A binder for this site on a bacterial VapC family toxin, part of a type II toxin-antitoxin system, faces a mixed surface. Nonpolar side chains on the helices lie among acidic and basic ones, so covering the former risks stripping water from the latter. We follow a nanobody through trials of mutations, each made on the best design so far, called the parent. All structures and outcomes here are model predictions, untested by experiment.

Target: MEKVLIDSDILIYIGNNDRSIIELVKKLEERNQLSISIITEMEMLVGCRNKQEFQKLDKFLRRFNVVALNEYISEIAKDLVKKYYLSHGLEIPDALIASTAIHWKIPLLTKNKKDFKFIQNLELIEF

Starting nanobody: QVQLQESGGGLVQAGGSLRLSCAASEHVFSAPFMGWFRQAPGKEREFVAAIYTVIGSTYYADSVKGRFTISRDNAKRTQYLQMSSLKPEDTAVYYCAAQKRGGRHDNPEFYDYWGQGTQVTVSS

Predicted structure:
């Protein structure tokens, strides 16, 4: 089964019941395992203020496979920062998300294409 | 270029109600936190209300709790602040704000996007 990496902005649209994004994700889920970076998971977790909110967030995130970092992803992310920080302001979380997608050769789904489209070897899902 | 734009401010009598709107660009509307801050003349900008957008949790400053309600209209990419039982102390410029990344909901330093503000004046 193919995989799709979901960026945090897409998760927020799903949580807000955006019909066009929900329909898109449902269509992708028919042929793909929906995945998120551990970076994306941690970005969501730091928004919570108590254990009840952690539990609510955990339920929301349960449908997604969490992709961990590894040594190769770390090296790719460093190289991306070296290549794109000065030219495009590439931030560390986005570099780690992009390198996860590059390393496993899975496409990234994001509405924030501007922050990723300049990255060579990163496939973005068209929609 | 405008990413957040407030509207709906004005003059209202004490005890009255007012609804503020914040139109957001598509990119900013997907922020983890969106909220409202206010600043009275000579005072620091203070937290009013926020929503953690992915799970729908809402947070209010003690001074407005029970009187103000934050909400969102996803189709219009608009956040609202419904203000009721208004007091002269609520007089301030109200700012819509959003966090690019998650953080403390009540700390303005975590908010990356800010509107230009809308004046709310509550007369006695």
């Amino acid at each position: 089964m193919e995989k799709v990496l979901i960026d945090s902005d897409i998760l927020i649209y799903i949580g807000n019941n955006d019909r066009s994004i929900i329909e898109l994700v449902k269509k992708l889920e028919e042929r793909n395992q929906l995945s998120i970076s551990i970076i994306t998971e941690m970005e969501m977790l730091v928004g919570c203020r108590n254990k009840q909110e952690f539990q609510k967030l955990d339920k929301f995130l349960r449908r997604f496979n969490v992709v961990a970092l590894n040594e190769y992803i770390s090296e790719i992310a460093k190289d991306l920062v070296k290549k794109y920080y000065l030219s495009h302001g590439l931030e560390i979380p986005d570099a780690l998300i992009a390198s996860t997608a590059i390393h496993w050769k899975i496409p990234l789904l994001t509405k924030n294409k501007k922050d990723f489209k300049f990255i060579q070897n990163l496939e973005l899902i068209e929609f | 270029q405008v990413q957040l734009q407030e509207s709906g401010g004005g003059l209202v009598q004490a005890g009255g109600s007012l609804r503020l709107s914040c139109a957001a660009s598509e990119h900013v509307f997907s922020a983890p936190f969106m909220g409202w801050f206010r600043q009275a003349p000579g005072k620091e900008r203070e937290f009013v209300a926020a929503i953690y957008t992915v799970i729908g949790s809402t947070y209010y400053a003690d001074s407005v709790k029970g009187r103000f309600t934050i909400s969102r209209d996803n189709a219009k990419r608009t956040q609202y602040l419904q203000m009721s039982s208004l007091k002269p102390e609520d007089t301030a410029v109200y700012y819509c704000a959003a966090q690019k990344r998650g953080g403390r909901h009540d700390n303005p330093e975590f908010y990356d996007y800010w509107g230009q503000g809308t004046q709310v004046t509550v007369s006695s």

Mutations are always in the nanobody, which is numbered sequentially rather than by an antibody scheme. CDR1, CDR2 and CDR3 are its binding loops.

## Trial 1: positions 53 and 55

We begin in CDR2, with leucine in place of Thr53 and proline in place of Ile55. Thr53 grazes target Ile12 and Asn16, while Ile55 rests against target Glu53, Lys56 and Leu57 and hydrogen-bonds to Lys56 through its backbone.

The variant ranks far lower and is discarded. It has no reliable placement on the target. Proline lacks a backbone NH and leucine adds bulk, so either could disturb the loop.

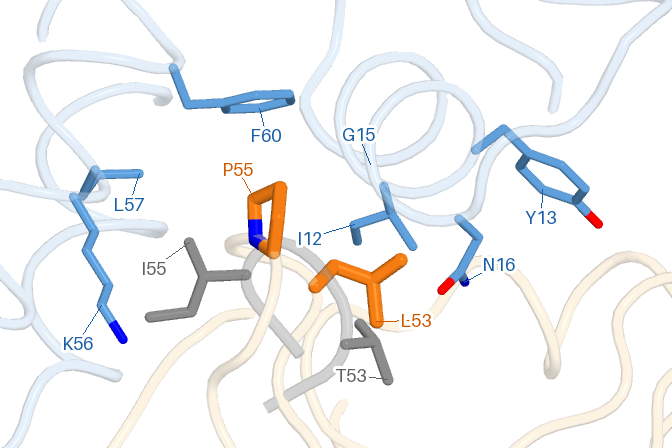
Leucine at 53 and proline at 55 with target Ile12, Asn16, Lys56 and Leu57; in close-ups, old side chains are gray, new ones orange and target residues blue. Only one of the repeated predictions is pictured each time, with dashes for its possible hydrogen bonds; a bond that most other predictions lack is treated as absent in the text.

## Trial 2: positions 33 and 56

Next come tyrosine in place of Phe33, which lies against target Gly47, and glutamine in place of Gly56, which has no lasting contact.

Predicted affinity rises, and this becomes the parent. Tyr33 keeps the ring contact and hydrogen-bonds to the backbone of target Gly47, while Gln56 bonds to that of target Gly15. Nanobody Arg72 loses its bond to target Asn16. Glycine leaves the main chain accessible, which probably suits both polar additions.

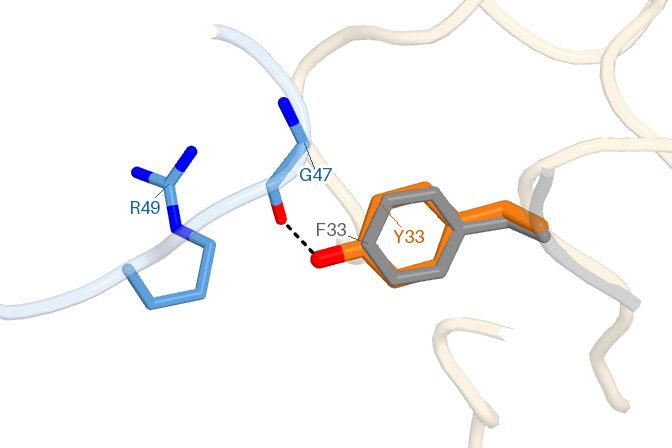
Tyrosine in place of Phe33, with target Gly47 and Arg49.

## Trial 3: positions 52, 55 and 101

This trial puts histidine in place of Tyr52, valine in place of Ile55 and asparagine in place of Arg101. Tyr52 covers target Gly47 and Cys48 and bonds to the Met44 backbone, and Ile55 lies against target Lys56 and Leu57. Arg101, in CDR3, forms salt bridges with target Glu43, Glu91 and Asp94.

The design ranks much worse, with no dependable binding geometry, and the parent stays. Removing a positive charge from an acidic cluster is plausibly costly, but both CDR2 side chains also shrink.

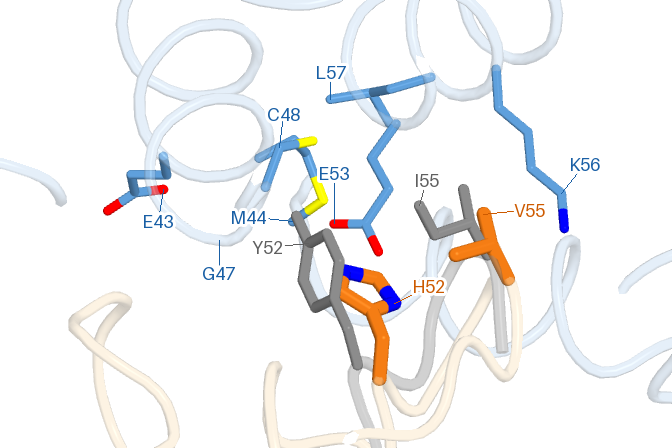
Histidine at 52 and valine at 55, overlaid on the parent's pose, with target Met44, Gly47, Lys56 and Leu57.

## Trial 4: position 32

Consider tyrosine in place of Pro32, a CDR1 residue that touches target Ile12.

The mutation is predicted to be helpful and is kept. Tyr32 reaches across target Ile12, Glu43 and Met44 and hydrogen-bonds to Glu43. The large ring probably fills space that proline leaves open, with its hydroxyl suiting the polar edge. This apparently outweighs contacts lost between nanobody Glu26 and Ser30 and target Tyr13.

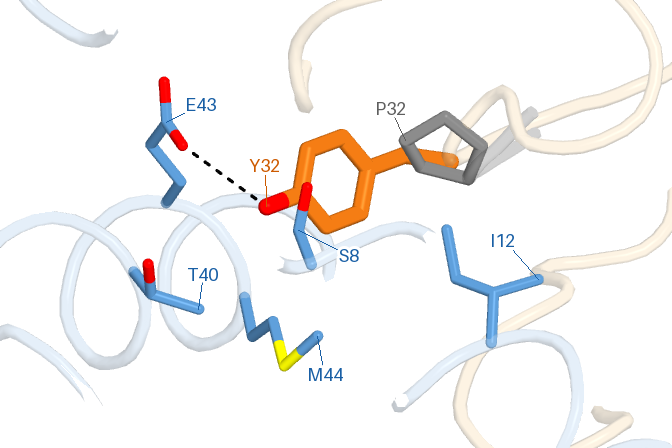
Tyrosine in place of Pro32, with target Ile12, Glu43 and Met44.

## Trial 5: positions 53 and 102

Now we put serine in place of Thr53 and serine in place of Gly102. Thr53 only brushes target Ile12 and Asn16, as Gly102 does target Glu43, Val46 and Gly47.

The pair ranks higher and is carried forward. Ser53 remains peripheral, whereas Ser102 hydrogen-bonds to the backbone of target Glu43 and Gly47. Those bonds are a likely source of the gain, though neither mutation is tested alone.

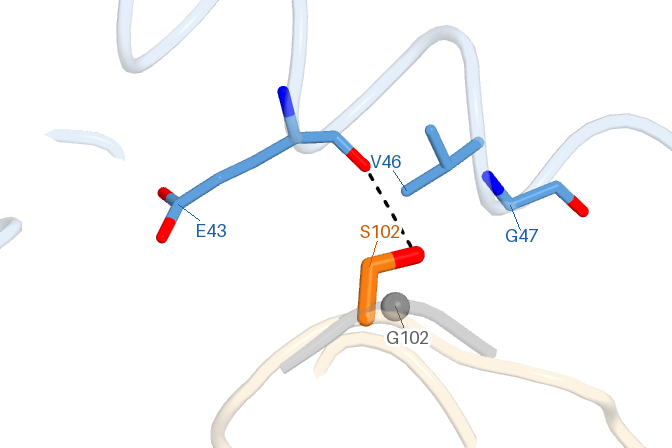
Serine in place of Gly102, with target Glu43, Val46 and Gly47.

## Trial 6: position 103

Here the mutation is glutamate in place of Gly103, which skims target Val46 and Arg49.

Predicted affinity is essentially unchanged, so the parent stands. Glu103 makes a backbone hydrogen bond to target Arg49 but no salt bridge. Its carboxylate probably stays in solvent, contributing little.

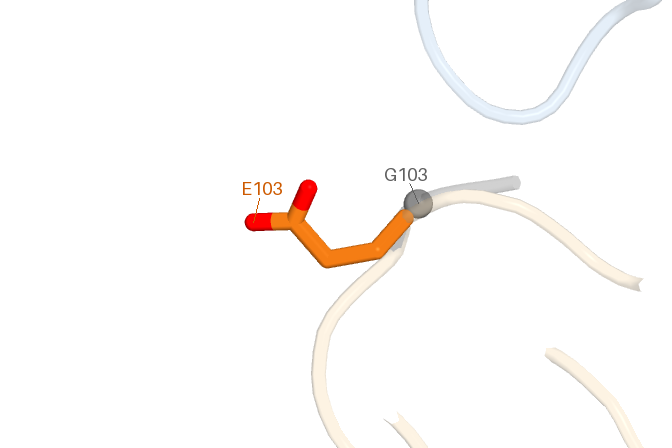
Glutamate in place of Gly103, with no target residue near enough to be drawn.

## Trial 7: positions 32 and 57

We try asparagine in place of Tyr32 and arginine in place of Ser57. Tyr32 spans target Ile12, Glu43 and Met44, and Ser57 hydrogen-bonds to target Glu53.

This variant is predicted to bind far more weakly and is dropped. Arg57 gains a salt bridge to target Glu53, but Asn32 hardly reaches the surface the ring covered. Given trial 4, the missing ring is the likelier cause, and an exposed charge pair seems poor compensation.

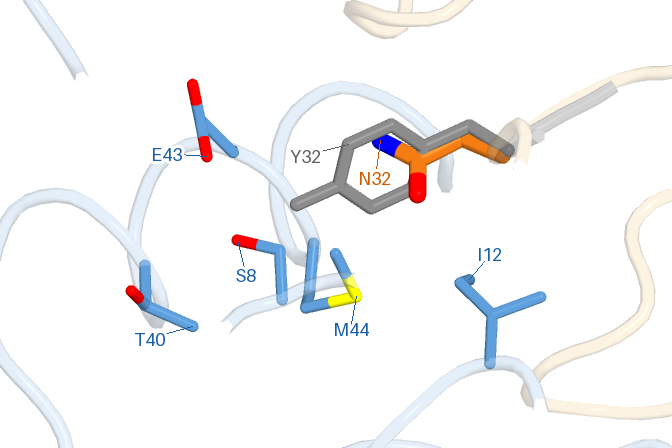
Asparagine in place of Tyr32, with target Ile12, Glu43 and Met44.

## Trial 8: positions 52 and 55

Take lysine in place of Tyr52 and tyrosine in place of Ile55. The old residues contact target Met44 and Gly47, and target Glu53, Lys56 and Leu57, respectively.

The result ranks far lower and is set aside. No convincing complex emerges. Lysine may bring charge onto an uncharged patch, and tyrosine may be too large for isoleucine's space.

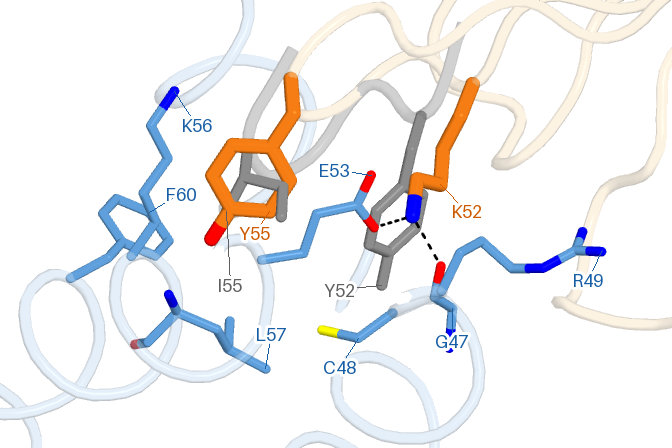
Lysine at 52 and tyrosine at 55, with target Gly47, Cys48, Lys56 and Leu57.

## Trial 9: positions 30, 52 and 102

All three loops change, with histidine in place of Ser30, phenylalanine in place of Tyr52 and aspartate in place of Ser102. Ser30 touches target Asp9 and Tyr13. Tyr52 hydrogen-bonds to the backbone of target Met44, and Ser102 to that of target Glu43 and Gly47.

The combination is predicted to bind more tightly and becomes the parent. His30 lies against target Tyr13 and bonds to Asn16. Phe52 covers target Met44, Gly47 and Cys48, so the old hydroxyl seems dispensable. Asp102 touches target Val46 but sits near the negative Glu43, normally a liability. Nanobody Tyr32 takes over the backbone bonds that Ser102 made. The gain may come from this rearrangement and cannot be assigned to one mutation.

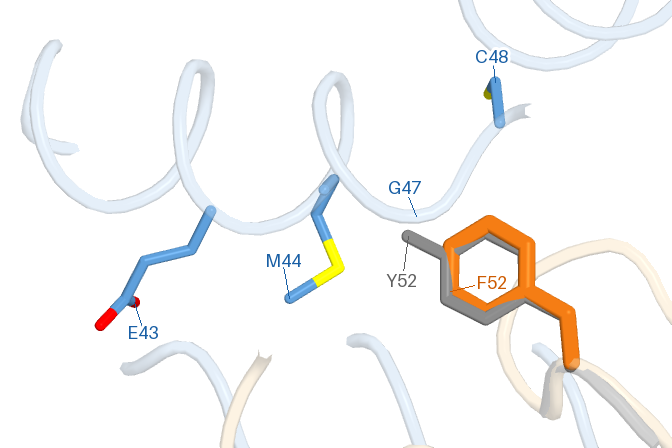
Phenylalanine in place of Tyr52, with target Met44, Gly47 and Cys48.

## Trial 10: position 55

This time we put asparagine in place of Ile55, which nestles against target Glu53, Lys56 and Leu57.

The mutation is predicted to be very harmful and is rejected. The nanobody's position becomes uncertain. Asparagine is similar in size but polar, suggesting that this spot needs hydrocarbon against target Leu57 and the aliphatic stems of its charged neighbours.

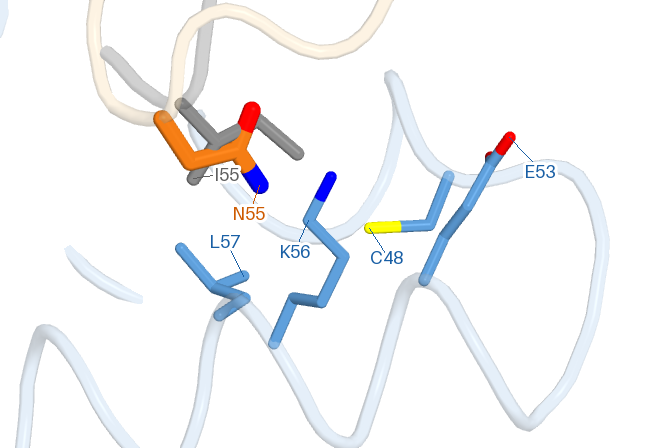
Asparagine in place of Ile55, with target Glu53, Lys56 and Leu57.

## Trial 11: position 59

Next is histidine in place of Tyr59, which leans on target Arg49 and Glu53 and hydrogen-bonds to the latter.

The change is predicted to be harmless but brings no gain, so the parent remains. His59 preserves both the Arg49 contact and the Glu53 bond, so a smaller polar ring appears sufficient.

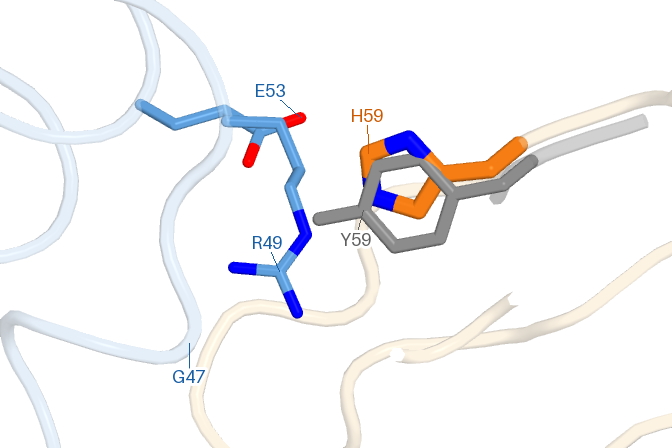
Histidine in place of Tyr59, with target Arg49 and Glu53.

## Trial 12: position 29

We put tryptophan in place of Phe29, which has only a glancing contact with target Asn16.

The design ranks about level with the parent and is not adopted. Trp29 bonds to target Asn16 through its backbone, but the larger ring seems to find no additional surface to cover.

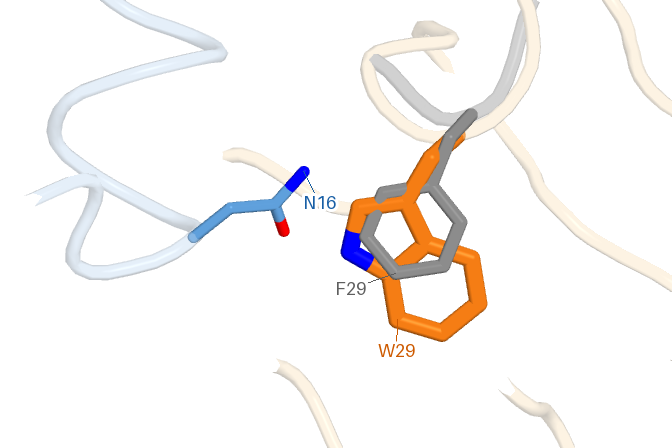
Tryptophan in place of Phe29, with target Asn16.

## Trial 13: positions 52 and 55

The mutations are methionine in place of Phe52, which covers target Met44, Gly47 and Cys48, and tyrosine in place of Ile55, beside target Lys56 and Leu57.

Predicted affinity falls sharply, and we keep the parent. The variant cannot be positioned with confidence. Both replacements are largely hydrophobic, so shape probably matters too, although tyrosine at 55 could explain both this result and trial 8.

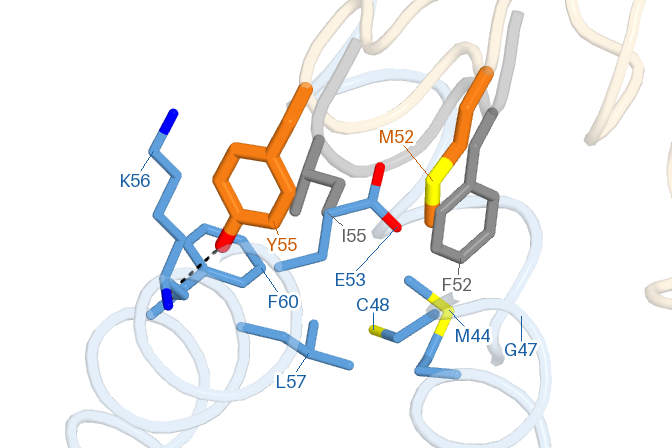
Methionine at 52 and tyrosine at 55, with target Met44, Cys48, Lys56 and Leu57.

## Trial 14: positions 29 and 52

Here we have leucine in place of Phe29, at the fringe near target Asn16, and aspartate in place of Phe52, over target Met44, Gly47 and Cys48.

This pair ranks much worse and is discarded. No trustworthy pose is found. Aspartate is the stronger suspect, since burying a carboxylate without a partner is expensive.

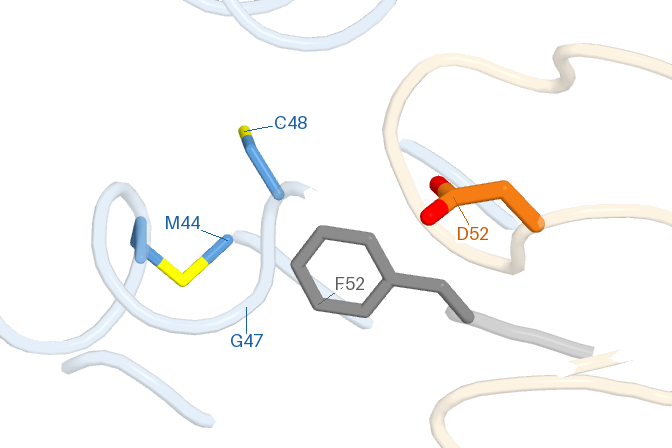
Aspartate in place of Phe52, with target Met44, Gly47 and Cys48.

## Trial 15: positions 30 and 33

CDR1 receives alanine in place of His30 and isoleucine in place of Tyr33. His30 touches target Tyr13 and bonds to Asn16, while Tyr33 bonds to target Arg49 and the Gly47 backbone.

Binding is predicted to be much weaker, so the parent stays. Ala30 retains only the Tyr13 contact, Ile33 makes no consistent contact, and nanobody Tyr32 loses its backbone partners. Neither new side chain can hydrogen-bond, which likely unravels this polar network.

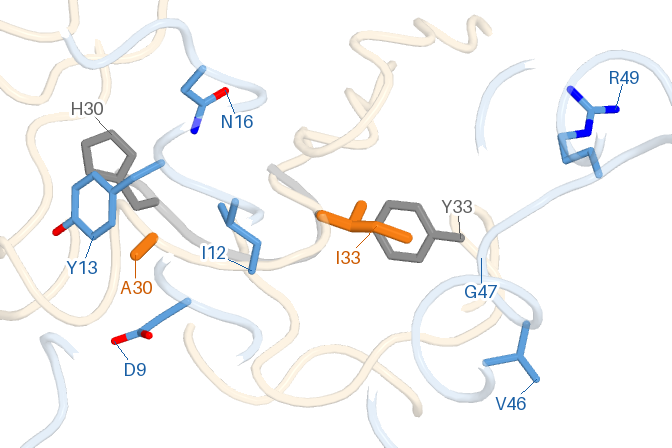
Alanine at 30 and isoleucine at 33, with target Tyr13, Asn16, Gly47 and Arg49.

## Trial 16: positions 29, 33 and 57

We combine methionine in place of Phe29, arginine in place of Tyr33 and tyrosine in place of Ser57. Phe29 grazes target Asn16, Tyr33 bonds to target Gly47 and Arg49, and Ser57 bonds to target Glu53.

The ranking hardly moves, and the parent is retained. Met29 stays marginal. Arg33 keeps the Gly47 bond but approaches the positive target Arg49. Tyr57 lies against target Glu53 and Lys56 and bonds to Asn50. Gains and losses may cancel.

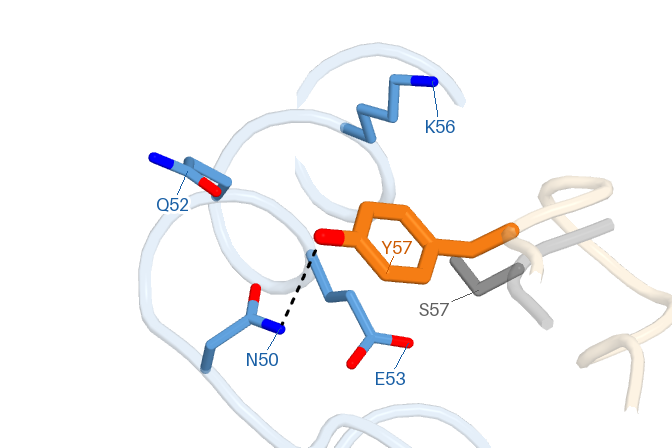
Tyrosine in place of Ser57, with target Asn50, Glu53 and Lys56.

## Trial 17: positions 32 and 33

Now consider valine in place of Tyr32 and histidine in place of Tyr33. Tyr32 covers target Ile12, Glu43, Met44 and Gly47, and Tyr33 bonds to target Gly47 and Arg49.

Predicted affinity falls steeply, and the variant is dropped. His33 keeps the Gly47 bond, but Val32 merely brushes target Ile12, and CDR3 loses its hydrogen bonds to target Arg49. As in trial 7, a short side chain at 32 probably leaves a gap.

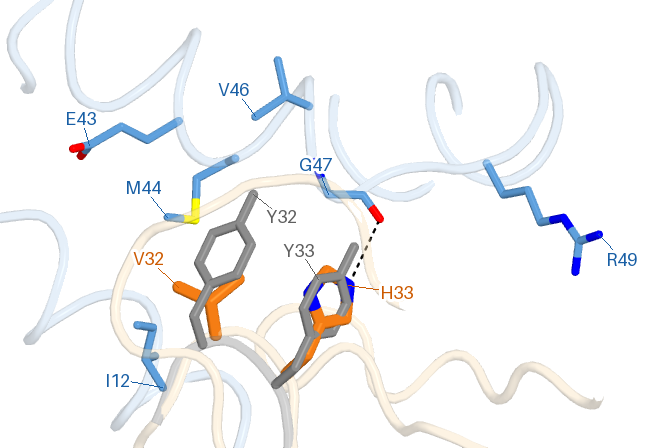
Valine at 32 and histidine at 33, with target Ile12, Met44, Gly47 and Arg49.

## Trial 18: positions 52 and 53

We put asparagine in place of Phe52 and phenylalanine in place of Ser53. Phe52 covers target Met44, Gly47 and Cys48, while Ser53 skims target Ile12, Gly15 and Asn16.

The variant ranks far lower and is not kept. Asn52 falls out of steady contact, and Phe53 meets target Asn16 instead of that patch. A ring at the neighbouring position apparently cannot substitute, and may itself crowd the loop.

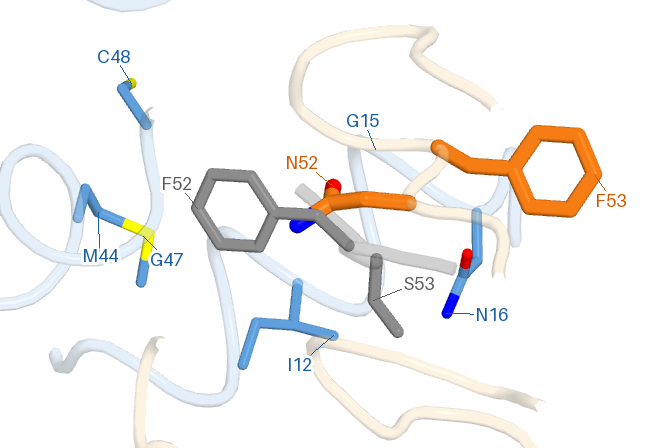
Asparagine at 52 and phenylalanine at 53, with target Asn16, Met44, Gly47 and Cys48.

## What the predictions favor

The best design comes from trial 9. It carries His30, Tyr32, Tyr33, Phe52, Ser53, Gln56 and Asp102, ranks far above the start, and has a confidently predicted interface.

Final nanobody: QVQLQESGGGLVQAGGSLRLSCAASEHVFHAYYMGWFRQAPGKEREFVAAIFSVIQSTYYADSVKGRFTISRDNAKRTQYLQMSSLKPEDTAVYYCAAQKRDGRHDNPEFYDYWGQGTQVTVSS

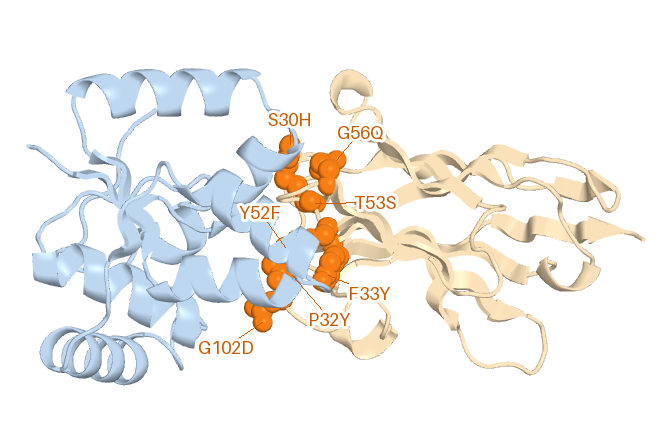
The final complex, with the target pale blue, the nanobody pale orange and side chains that differ from the start as orange spheres.

The predictions favor tyrosine at nanobody position 32, spanning target Ile12 and Met44 and hydrogen-bonding nearby, and isoleucine at 55, against target Leu57. These have the clearest support, from single mutations. Combined mutations also point to phenylalanine or tyrosine at 52, over target Gly47 and Cys48.

Around this core, the favored designs offer hydrogen-bonding side chains at 30, 33 and 56, for target Asn16 and the backbone at Gly15 and Gly47. They also keep Arg101 against the target's acidic cluster, though its contribution is never isolated. Nanobody positions 29, 59 and 103 tolerate some change without predicted benefit.

The models argue against short side chains at 32, polar replacements at 55 and giving up the six-membered ring at 52, and less firmly against bulk at 53 or 55. An added salt bridge or hydrogen bond at the rim is not expected to repay a lost contact in the core.